User: The target is a DUF1934 family protein from Mycoplasma nasistruthionis, possibly a single domain of it, and the binder is a nanobody.

Target sequence: MNNKIKFKSVFTTLHDNKQQIIQFDAPLTIEEYPEEGFKQLIFNEPKLNQKNIIELYDNKAIFYTDNTTVELLQEGFGDVTINLTVPNNPNPIVMNWFTKVQEFTVSSNYLNFKYQMYSDKDTEAHTEFDLQIEIYQTEAN

Starting nanobody: QVQLVESGGGLVQAGGSLRLSCAASGFTVRRYNMYWYRQAPGKEREWVAAIKKFTTDTEYADSVKGRFTISRDNAKNTVYLQMNSLKPEDTAVYYCYVVGRGQYWGQGTQVTVSA

Modelled complex:
């Protein structure tokens, strides 16, 4: 049996209401860490072949890509770290943003996260996200 | 809270070897890209090596390729820099660096390579 992920993220920049959709299916590796209270969903985004790791807990989810970490907390603000590379500068440039979750659903085969992202906790949200993840299986050859 | 503590620096003759350690607390080294930087007296700080989160993928500055190896021991929550074939121009304070919920630097460890 081969695990697969169906990933759909609809995100809206609130300044101009521009909406973008990222949607794909990909092979999925699931690693269980029951003594530590989480599992990892590991997959590559297929257009850029970018590795994604999602650490799932009952009350939070942490998304890792090569240059970003996005924390979604069921309660309160989560942290976002974005590493940026600037040509001719040997030091990385780092942006720190925040998330606030509006909907947090974690089940065995379905995840839904509705959240906002903020450059500053005391200002209005920059972007809204509606992320839906389905885990399914196909027959191995 | 995040803390990085380097150790293993010292005085060594050219051609020798040292292994630096960066013990981390307040986060798990597996989950973040980890970096070594160095700064020689009177020079700007420069990147030396990186190890990518969740993998053994590594990257090195041209000046150290083939001589230095970055590695990670997840069980000890520690990152290493194995430095071989040391040259006087490797003399610097070496810093461990991570980006998490902020930018964090260790205190640095002095490496001095004598002719």
């Amino acid at each position: 049996m081969n695990n697969k992920i169906k990933f759909k993220s609809v995100f809206t920049t609130l300044h101009d209401n521009k909406q973008q959709i990222i949607q794909f299916d990909a092979p999925l590796t699931i690693e269980e860490y029951p003594e530590e209270g989480f599992k990892q969903l590991i997959f590559n985004e297929p257009k850029l072949n970018q590795k994604n790791i999602i650490e799932l807990y009952d009350n939070k989810a942490i998304f890792y890509t090569d240059n970003t970490t996005v924390e979604l907390l069921q309660e309160g603000f989560g942290d976002v770290t974005i590493n940026l590379t600037v040509p001719n500068n040997p030091n990385p440039i780092v942006m720190n943003w925040f998330t606030k979750v509006q909907e947090f659903t974690v089940s065995s085969n379905y995840l839904n996260f509705k959240y906002q992202m903020y450059s500053d906790k005391d200002t209005e949200a920059h972007t809204e996200f509606d992320l839906q993840i389905e885990i399914y299986q196909t027959e191995a050859n | 809270q995040v803390q990085l503590v380097e150790s293993g620096g010292g005085l060594v003759q050219a051609g020798g070897s040292l292994r630096l350690s960066c013990a981390a607390s307040g986060f798990t080294v597996r989950r973040y890209n980890m970096y070594w930087y160095r700064q020689a007296p009177g020079k700007e700080r420069e990147w030396v090596a990186a190890i990518k989160k969740f993998t053994t993928d590594t990257e090195y500055a041209d000046s150290v390729k083939g001589r230095f190896t970055i590695s990670r021991d997840n069980a000890k929550n520690t990152v290493y820099l194995q430095m071989n074939s040391l040259k006087p121009e490797d003399t610097a304070v070496y810093y461990c660096y991570v980006v998490g919920r902020g930018q964090y630097w260790g205190q640095g460890t002095q490496v001095t390579v004598s002719a």

Where is the site?

Expert: It covers several target strands and adjoining loops, including residues 65–67 and 85–92. Numbering runs sequentially along each chain, without an antibody scheme. All structures and effects here are computed for the interface, and none is measured.

User: The starting nanobody has no reliable pose, so its contacts are unknown. Mutating its Tyr97 to Asn in CDR3 would impair recognition. True?

Expert: True, predicted recognition is impaired. The variant also lacks a reliable pose, so contacts offer no explanation. The starting design remains the template, the best so far.

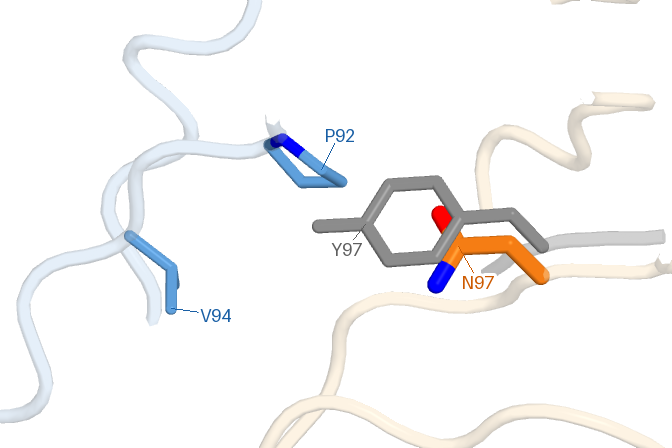
Tyr97 to Asn near target Pro92 and Val94, with the old side chain gray, the new one orange and target residues blue. Each close-up shows one of several predicted models, with close polar atoms joined by dashes; the description keeps to bonds found in a majority of the models.

User: Any binding benefit from Arg30 to Tyr in CDR1, with Gly100 to Arg and Gly102 to Asp in CDR3?

Expert: No predicted benefit, no harm. The pose stays uncertain, and the template is unchanged.

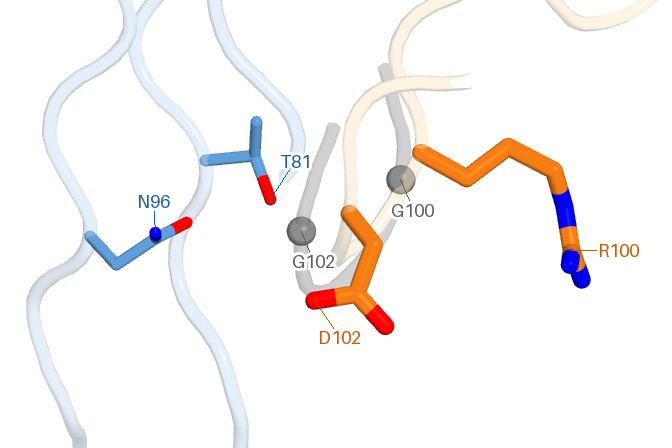
Gly100 to Arg and Gly102 to Asp, with target Thr81 and Asn96.

User: Would Arg101 to Lys in CDR3 likely compromise the binder's hold?

Expert: Unlikely; the modelled hold tightens. A credible pose appears, with Lys101 resting against target Asp79 and forming a salt bridge. Both side chains are positive, so lysine's smaller tip may simply fit better. This becomes the template.

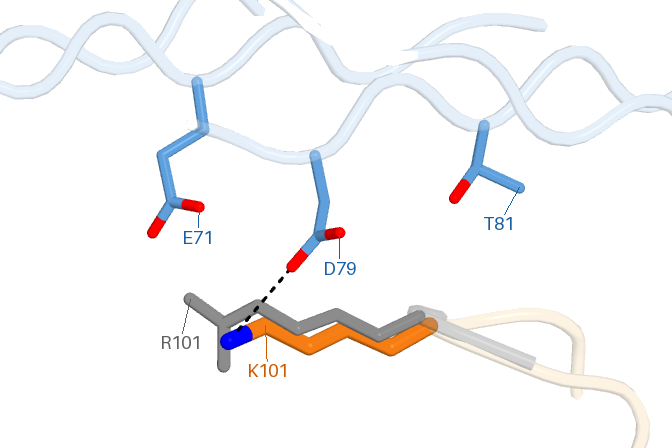
Arg101 to Lys, with target Glu71, Asp79 and Thr81.

User: Phe54 in CDR2 lies against target Ile53 and Tyr64. What happens to affinity with Phe54 to Leu?

Expert: Predicted affinity falls, and the pose becomes uncertain. Branched leucine may fit this patch less well than a flat ring. Phe54 stays.

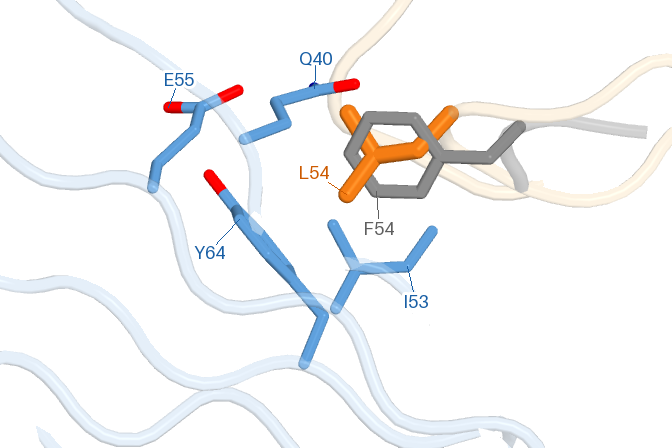
Phe54 to Leu, with target Gln40, Ile53, Glu55 and Tyr64.

User: Arg31 in CDR1 touches target Tyr64 and Glu55, forming a salt bridge with the latter. Evaluate Arg31 to Tyr.

Expert: Computed affinity decreases sharply, with no dependable pose left. Neutral tyrosine cannot replace the charge pairing, which probably explains the loss. The mutation is dropped.

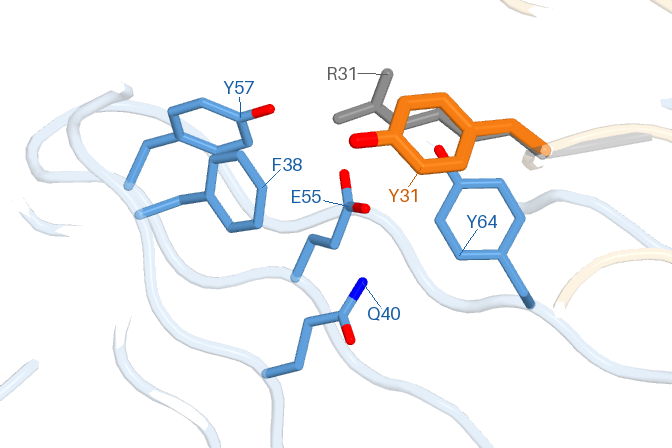
Arg31 to Tyr, overlaid on the template's pose, with target Glu55 and Tyr64.

User: Phe54 to Tyr, at the contact with target Ile53 and Tyr64, would impair recognition. True?

Expert: True, predicted recognition is severely impaired, and no clear pose remains. The added hydroxyl may crowd the patch or be buried without a partner. The template keeps Phe54.

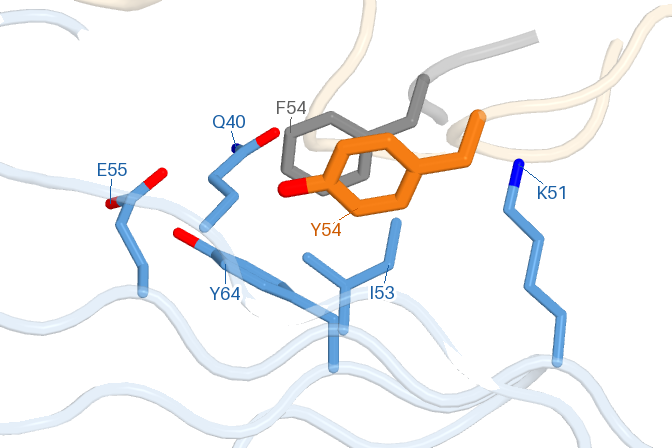
Phe54 to Tyr, with target Lys51, Ile53, Glu55 and Tyr64.

User: In CDR3, Tyr97 touches target Pro92, Val99 meets target Asn83 and Val94, and Lys101 pairs with target Asp79. Any benefit from Tyr97 to Asp, Val99 to Phe and Lys101 to Asp together?

Expert: None. The set is a large predicted liability and is discarded. The pose is unresolved. Asp101 could repel target Asp79, but losing the ring at 97 or adding bulk at 99 might matter too.

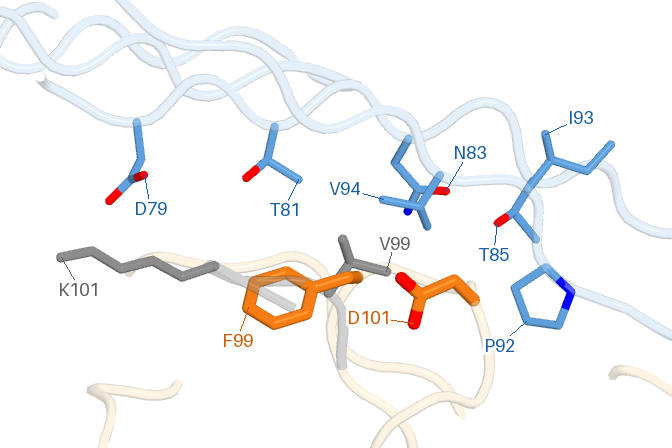
Lys101 to Asp and Val99 to Phe, overlaid on the template's pose, with target Asp79, Asn83 and Val94.

User: Tyr35 in CDR1 hydrogen-bonds to target Asn83, which Val99 also touches, and Lys52 in CDR2 forms a salt bridge with target Asp66. Would Tyr35 to Asn, Lys52 to Leu and Val99 to Gln compromise the hold?

Expert: Yes, the modelled hold is badly compromised, with no trustworthy pose. Shorter reach at 35, lost charge at 52 and added polarity at 99 are all plausible causes. None is kept.

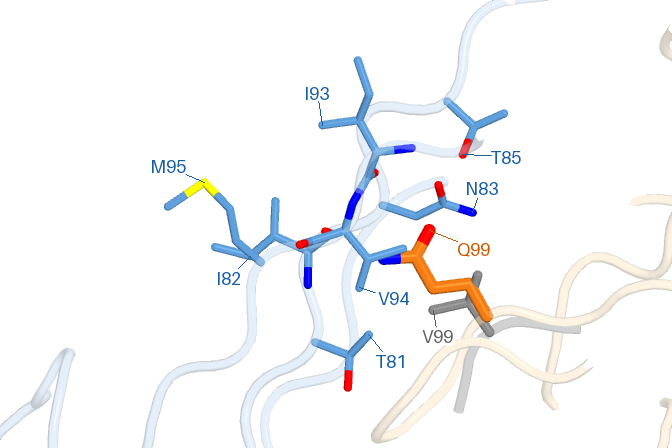
Val99 to Gln, overlaid on the template's pose, with target Thr81, Asn83 and Val94.

User: What happens to affinity with Phe54 to Gly, removing the ring that meets target Ile53 and Tyr64?

Expert: Predicted affinity holds steady, but the binder shifts. The Gly54 backbone hydrogen-bonds to target Gln40, while Arg30 touches target Phe38 and takes over the Glu55 salt bridge from Arg31. Hydrogen bonds from Asn33 to the target's Asp66 backbone and from Tyr35 to target Asn83 disappear. The gains seem to offset the losses, and the template stands.

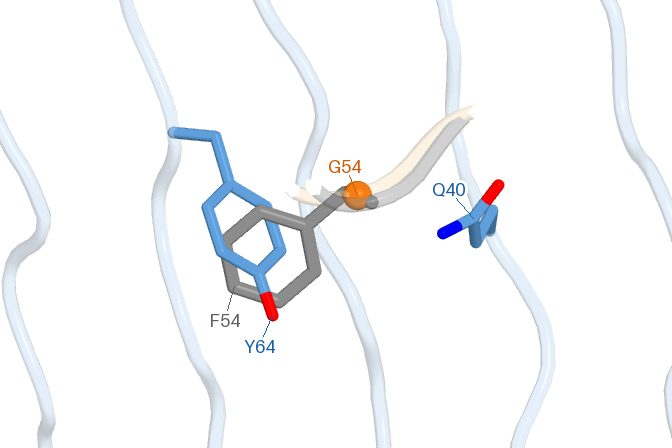
Phe54 to Gly, with the template overlaid on the new pose, beside target Gln40 and Tyr64.

User: Lys53 in CDR2 lies along target residues 64–66 and hydrogen-bonds to the backbone of target Thr65 and Thr68. Evaluate Lys53 to Tyr, with Tyr35 to Leu and Tyr97 to Phe at the contacts with target Asn83 and Pro92.

Expert: Computed affinity decreases greatly, and no pose is convincing. Leu35 has no hydroxyl to offer, and a rigid ring at 53 may miss the backbone oxygens, though the effects cannot be separated. The template is retained.

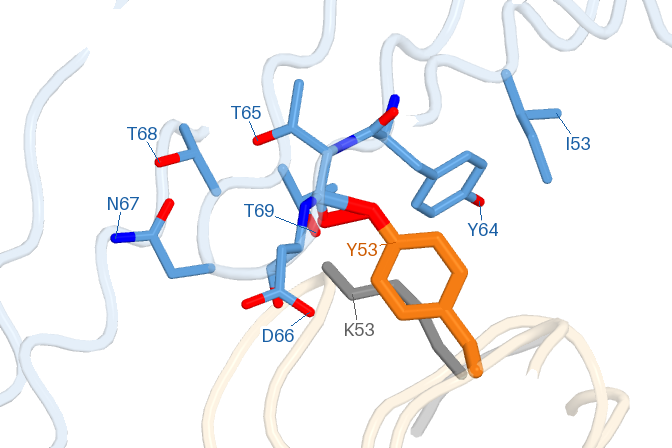
Lys53 to Tyr, with target Tyr64, Thr65, Asp66 and Thr68.

User: Tyr35 to Phe, Lys52 to Arg and Val99 to Glu, at the contacts with target Asn83, Asp66 and Val94, would impair recognition. True?

Expert: True, predicted recognition is heavily impaired, and the pose is indeterminate. Arg52 keeps its charge, but Phe35 loses the hydroxyl and Glu99 brings charge to a partly nonpolar contact. Any of them could contribute, and all are dropped.

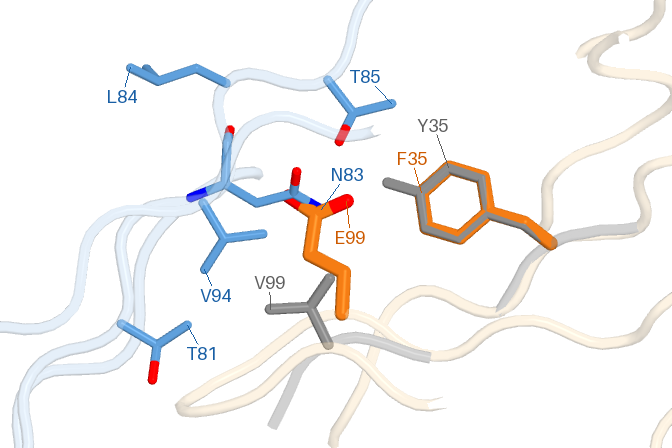
Val99 to Glu and Tyr35 to Phe, overlaid on the template's pose, with target Asn83, Thr85 and Val94.

User: Tyr32 in CDR1 only grazes target Thr69. Any benefit from Tyr32 to Thr, plus Tyr97 to Arg and Lys101 to Leu at the contacts with target Pro92 and Asp79?

Expert: None; this is a major predicted liability, without a settled pose. Aromatic rings pack well on proline, so losing Tyr97 is one suspect, but nothing isolates it. The template stays.

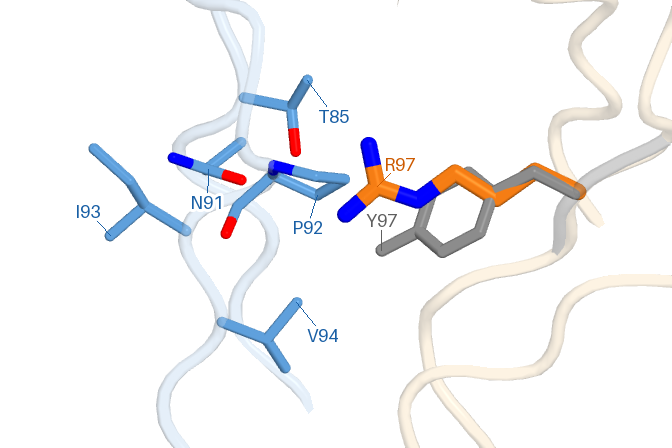
Tyr97 to Arg, overlaid on the template's pose, with target Asn91, Pro92 and Val94.

User: Would Tyr32 to Thr, Tyr35 to Leu and Phe54 to Trp, next to target Thr69, Asn83 and Tyr64 respectively, compromise the hold?

Expert: Yes, the expected hold is far weaker, and the pose is in doubt. Tryptophan may be too bulky, and Tyr35's hydrogen bond is again unavailable. This variant is set aside.

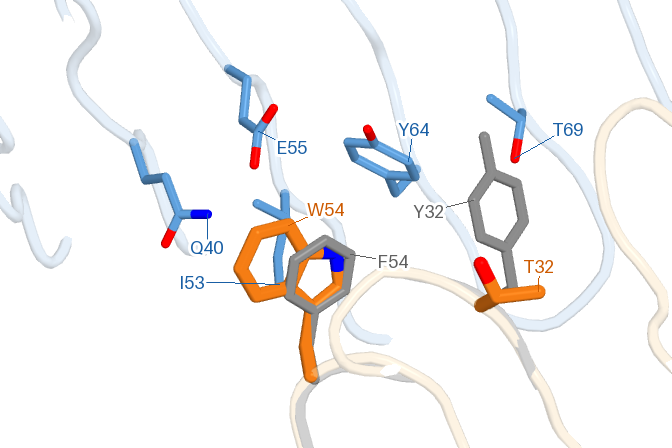
Phe54 to Trp and Tyr32 to Thr, overlaid on the template's pose, with target Ile53, Tyr64 and Thr69.

User: Arg31 pairs with target Glu55, while Asn33 in CDR1 and Lys53 hydrogen-bond to the target backbone around Asp66. What happens to affinity with Arg31 to Lys, Asn33 to Asp and Lys53 to Arg?

Expert: Predicted affinity rises substantially, making this the template. Lys31 keeps the salt bridge but leaves target Tyr64, and Asp33 switches to target Asn83. Arg53 preserves both backbone bonds and adds a hydrogen bond to target Thr69.

Elsewhere, Tyr35 reaches target Thr85, framework Tyr37 meets target Pro92, and Lys52 bonds to the target's Asp66 backbone, although Val99 loses target Asn83. The richer polar network probably helps, but no single mutation can be credited.

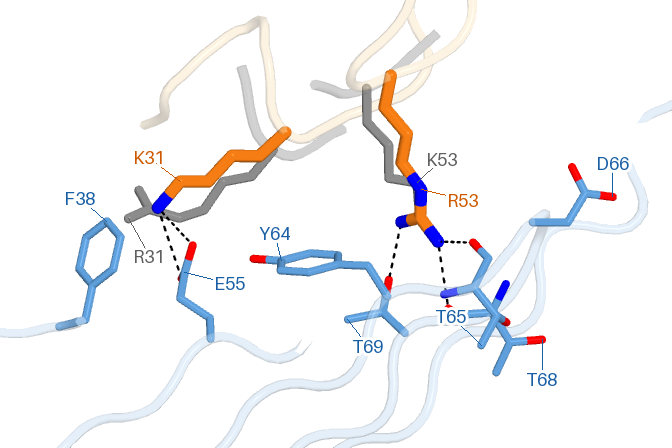
Lys53 to Arg and Arg31 to Lys, with target Glu55, Tyr64, Thr65, Thr68 and Thr69.

User: Lys101 now forms salt bridges with target Glu71 and Asp79, while Tyr32 and CDR2's Thr55 make no consistent contact. Evaluate Tyr32 to Asn, Thr55 to Ser and Lys101 to Leu.

Expert: Computed affinity increases, and all three carry forward. Asn32 and Ser55 also lack consistent contacts. Leu101 packs against target Thr69, Glu71 and Asp79, and its backbone hydrogen-bonds to target Thr81. Lys31 and Val99 regain target Tyr64 and Asn83 respectively, and Gln103 bonds to target Asn96.

Closer packing may outweigh the lost salt bridges. However, Leu101 also appeared in a much poorer variant, so its value may depend on the accompanying residues.

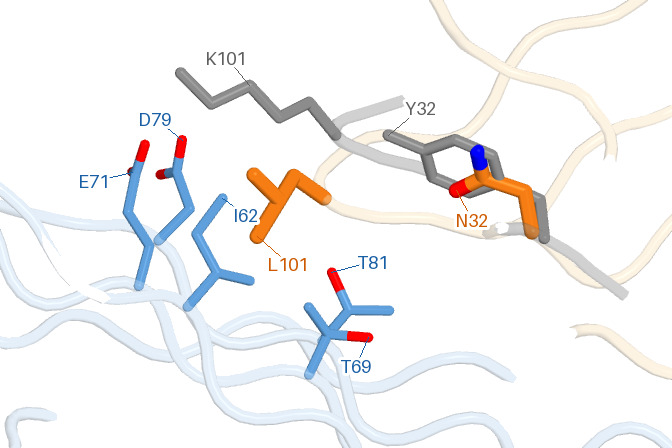
Lys101 to Leu and Tyr32 to Asn, with target Thr69, Glu71, Asp79 and Thr81.

User: Which design is best overall?

Expert: This last template, which has a confidently modelled interface and is predicted to bind far better than the start.

Final nanobody: QVQLVESGGGLVQAGGSLRLSCAASGFTVRKNDMYWYRQAPGKEREWVAAIKRFSTDTEYADSVKGRFTISRDNAKNTVYLQMNSLKPEDTAVYYCYVVGLGQYWGQGTQVTVSA

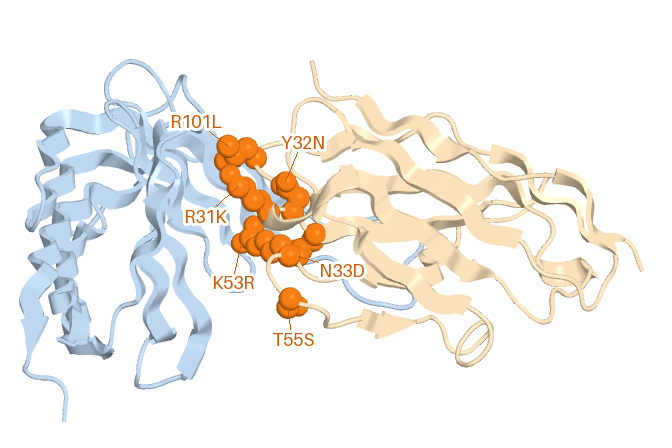
The final complex, with the target pale blue, the binder pale orange and side chains that differ from the start as orange spheres.

User: What does this target want from a binder?

Expert: The predictions favor positive side chains at binder positions 31 and 52, facing target Glu55 and Asp66, and Arg53 bonding to target Thr65, Thr68 and Thr69. Asp33 and Tyr35 supply hydrogen bonds to target Asn83, while Phe54 covers target Ile53 and Tyr64.

The target's proline-rich loop suits aromatics: binder Tyr37, Tyr97 and Trp105 meet Pro92, and Trp47 meets Pro87. In CDR3, the best design has compact Val99 against target Val94, and leucine at 101, where lysine also serves.

The predictions disfavor tyrosine at 31, leucine or tyrosine at 54, and asparagine at 97. Replacing Tyr35 or Val99, or putting an acid at 101, also looks risky, though that evidence comes only from combined mutations.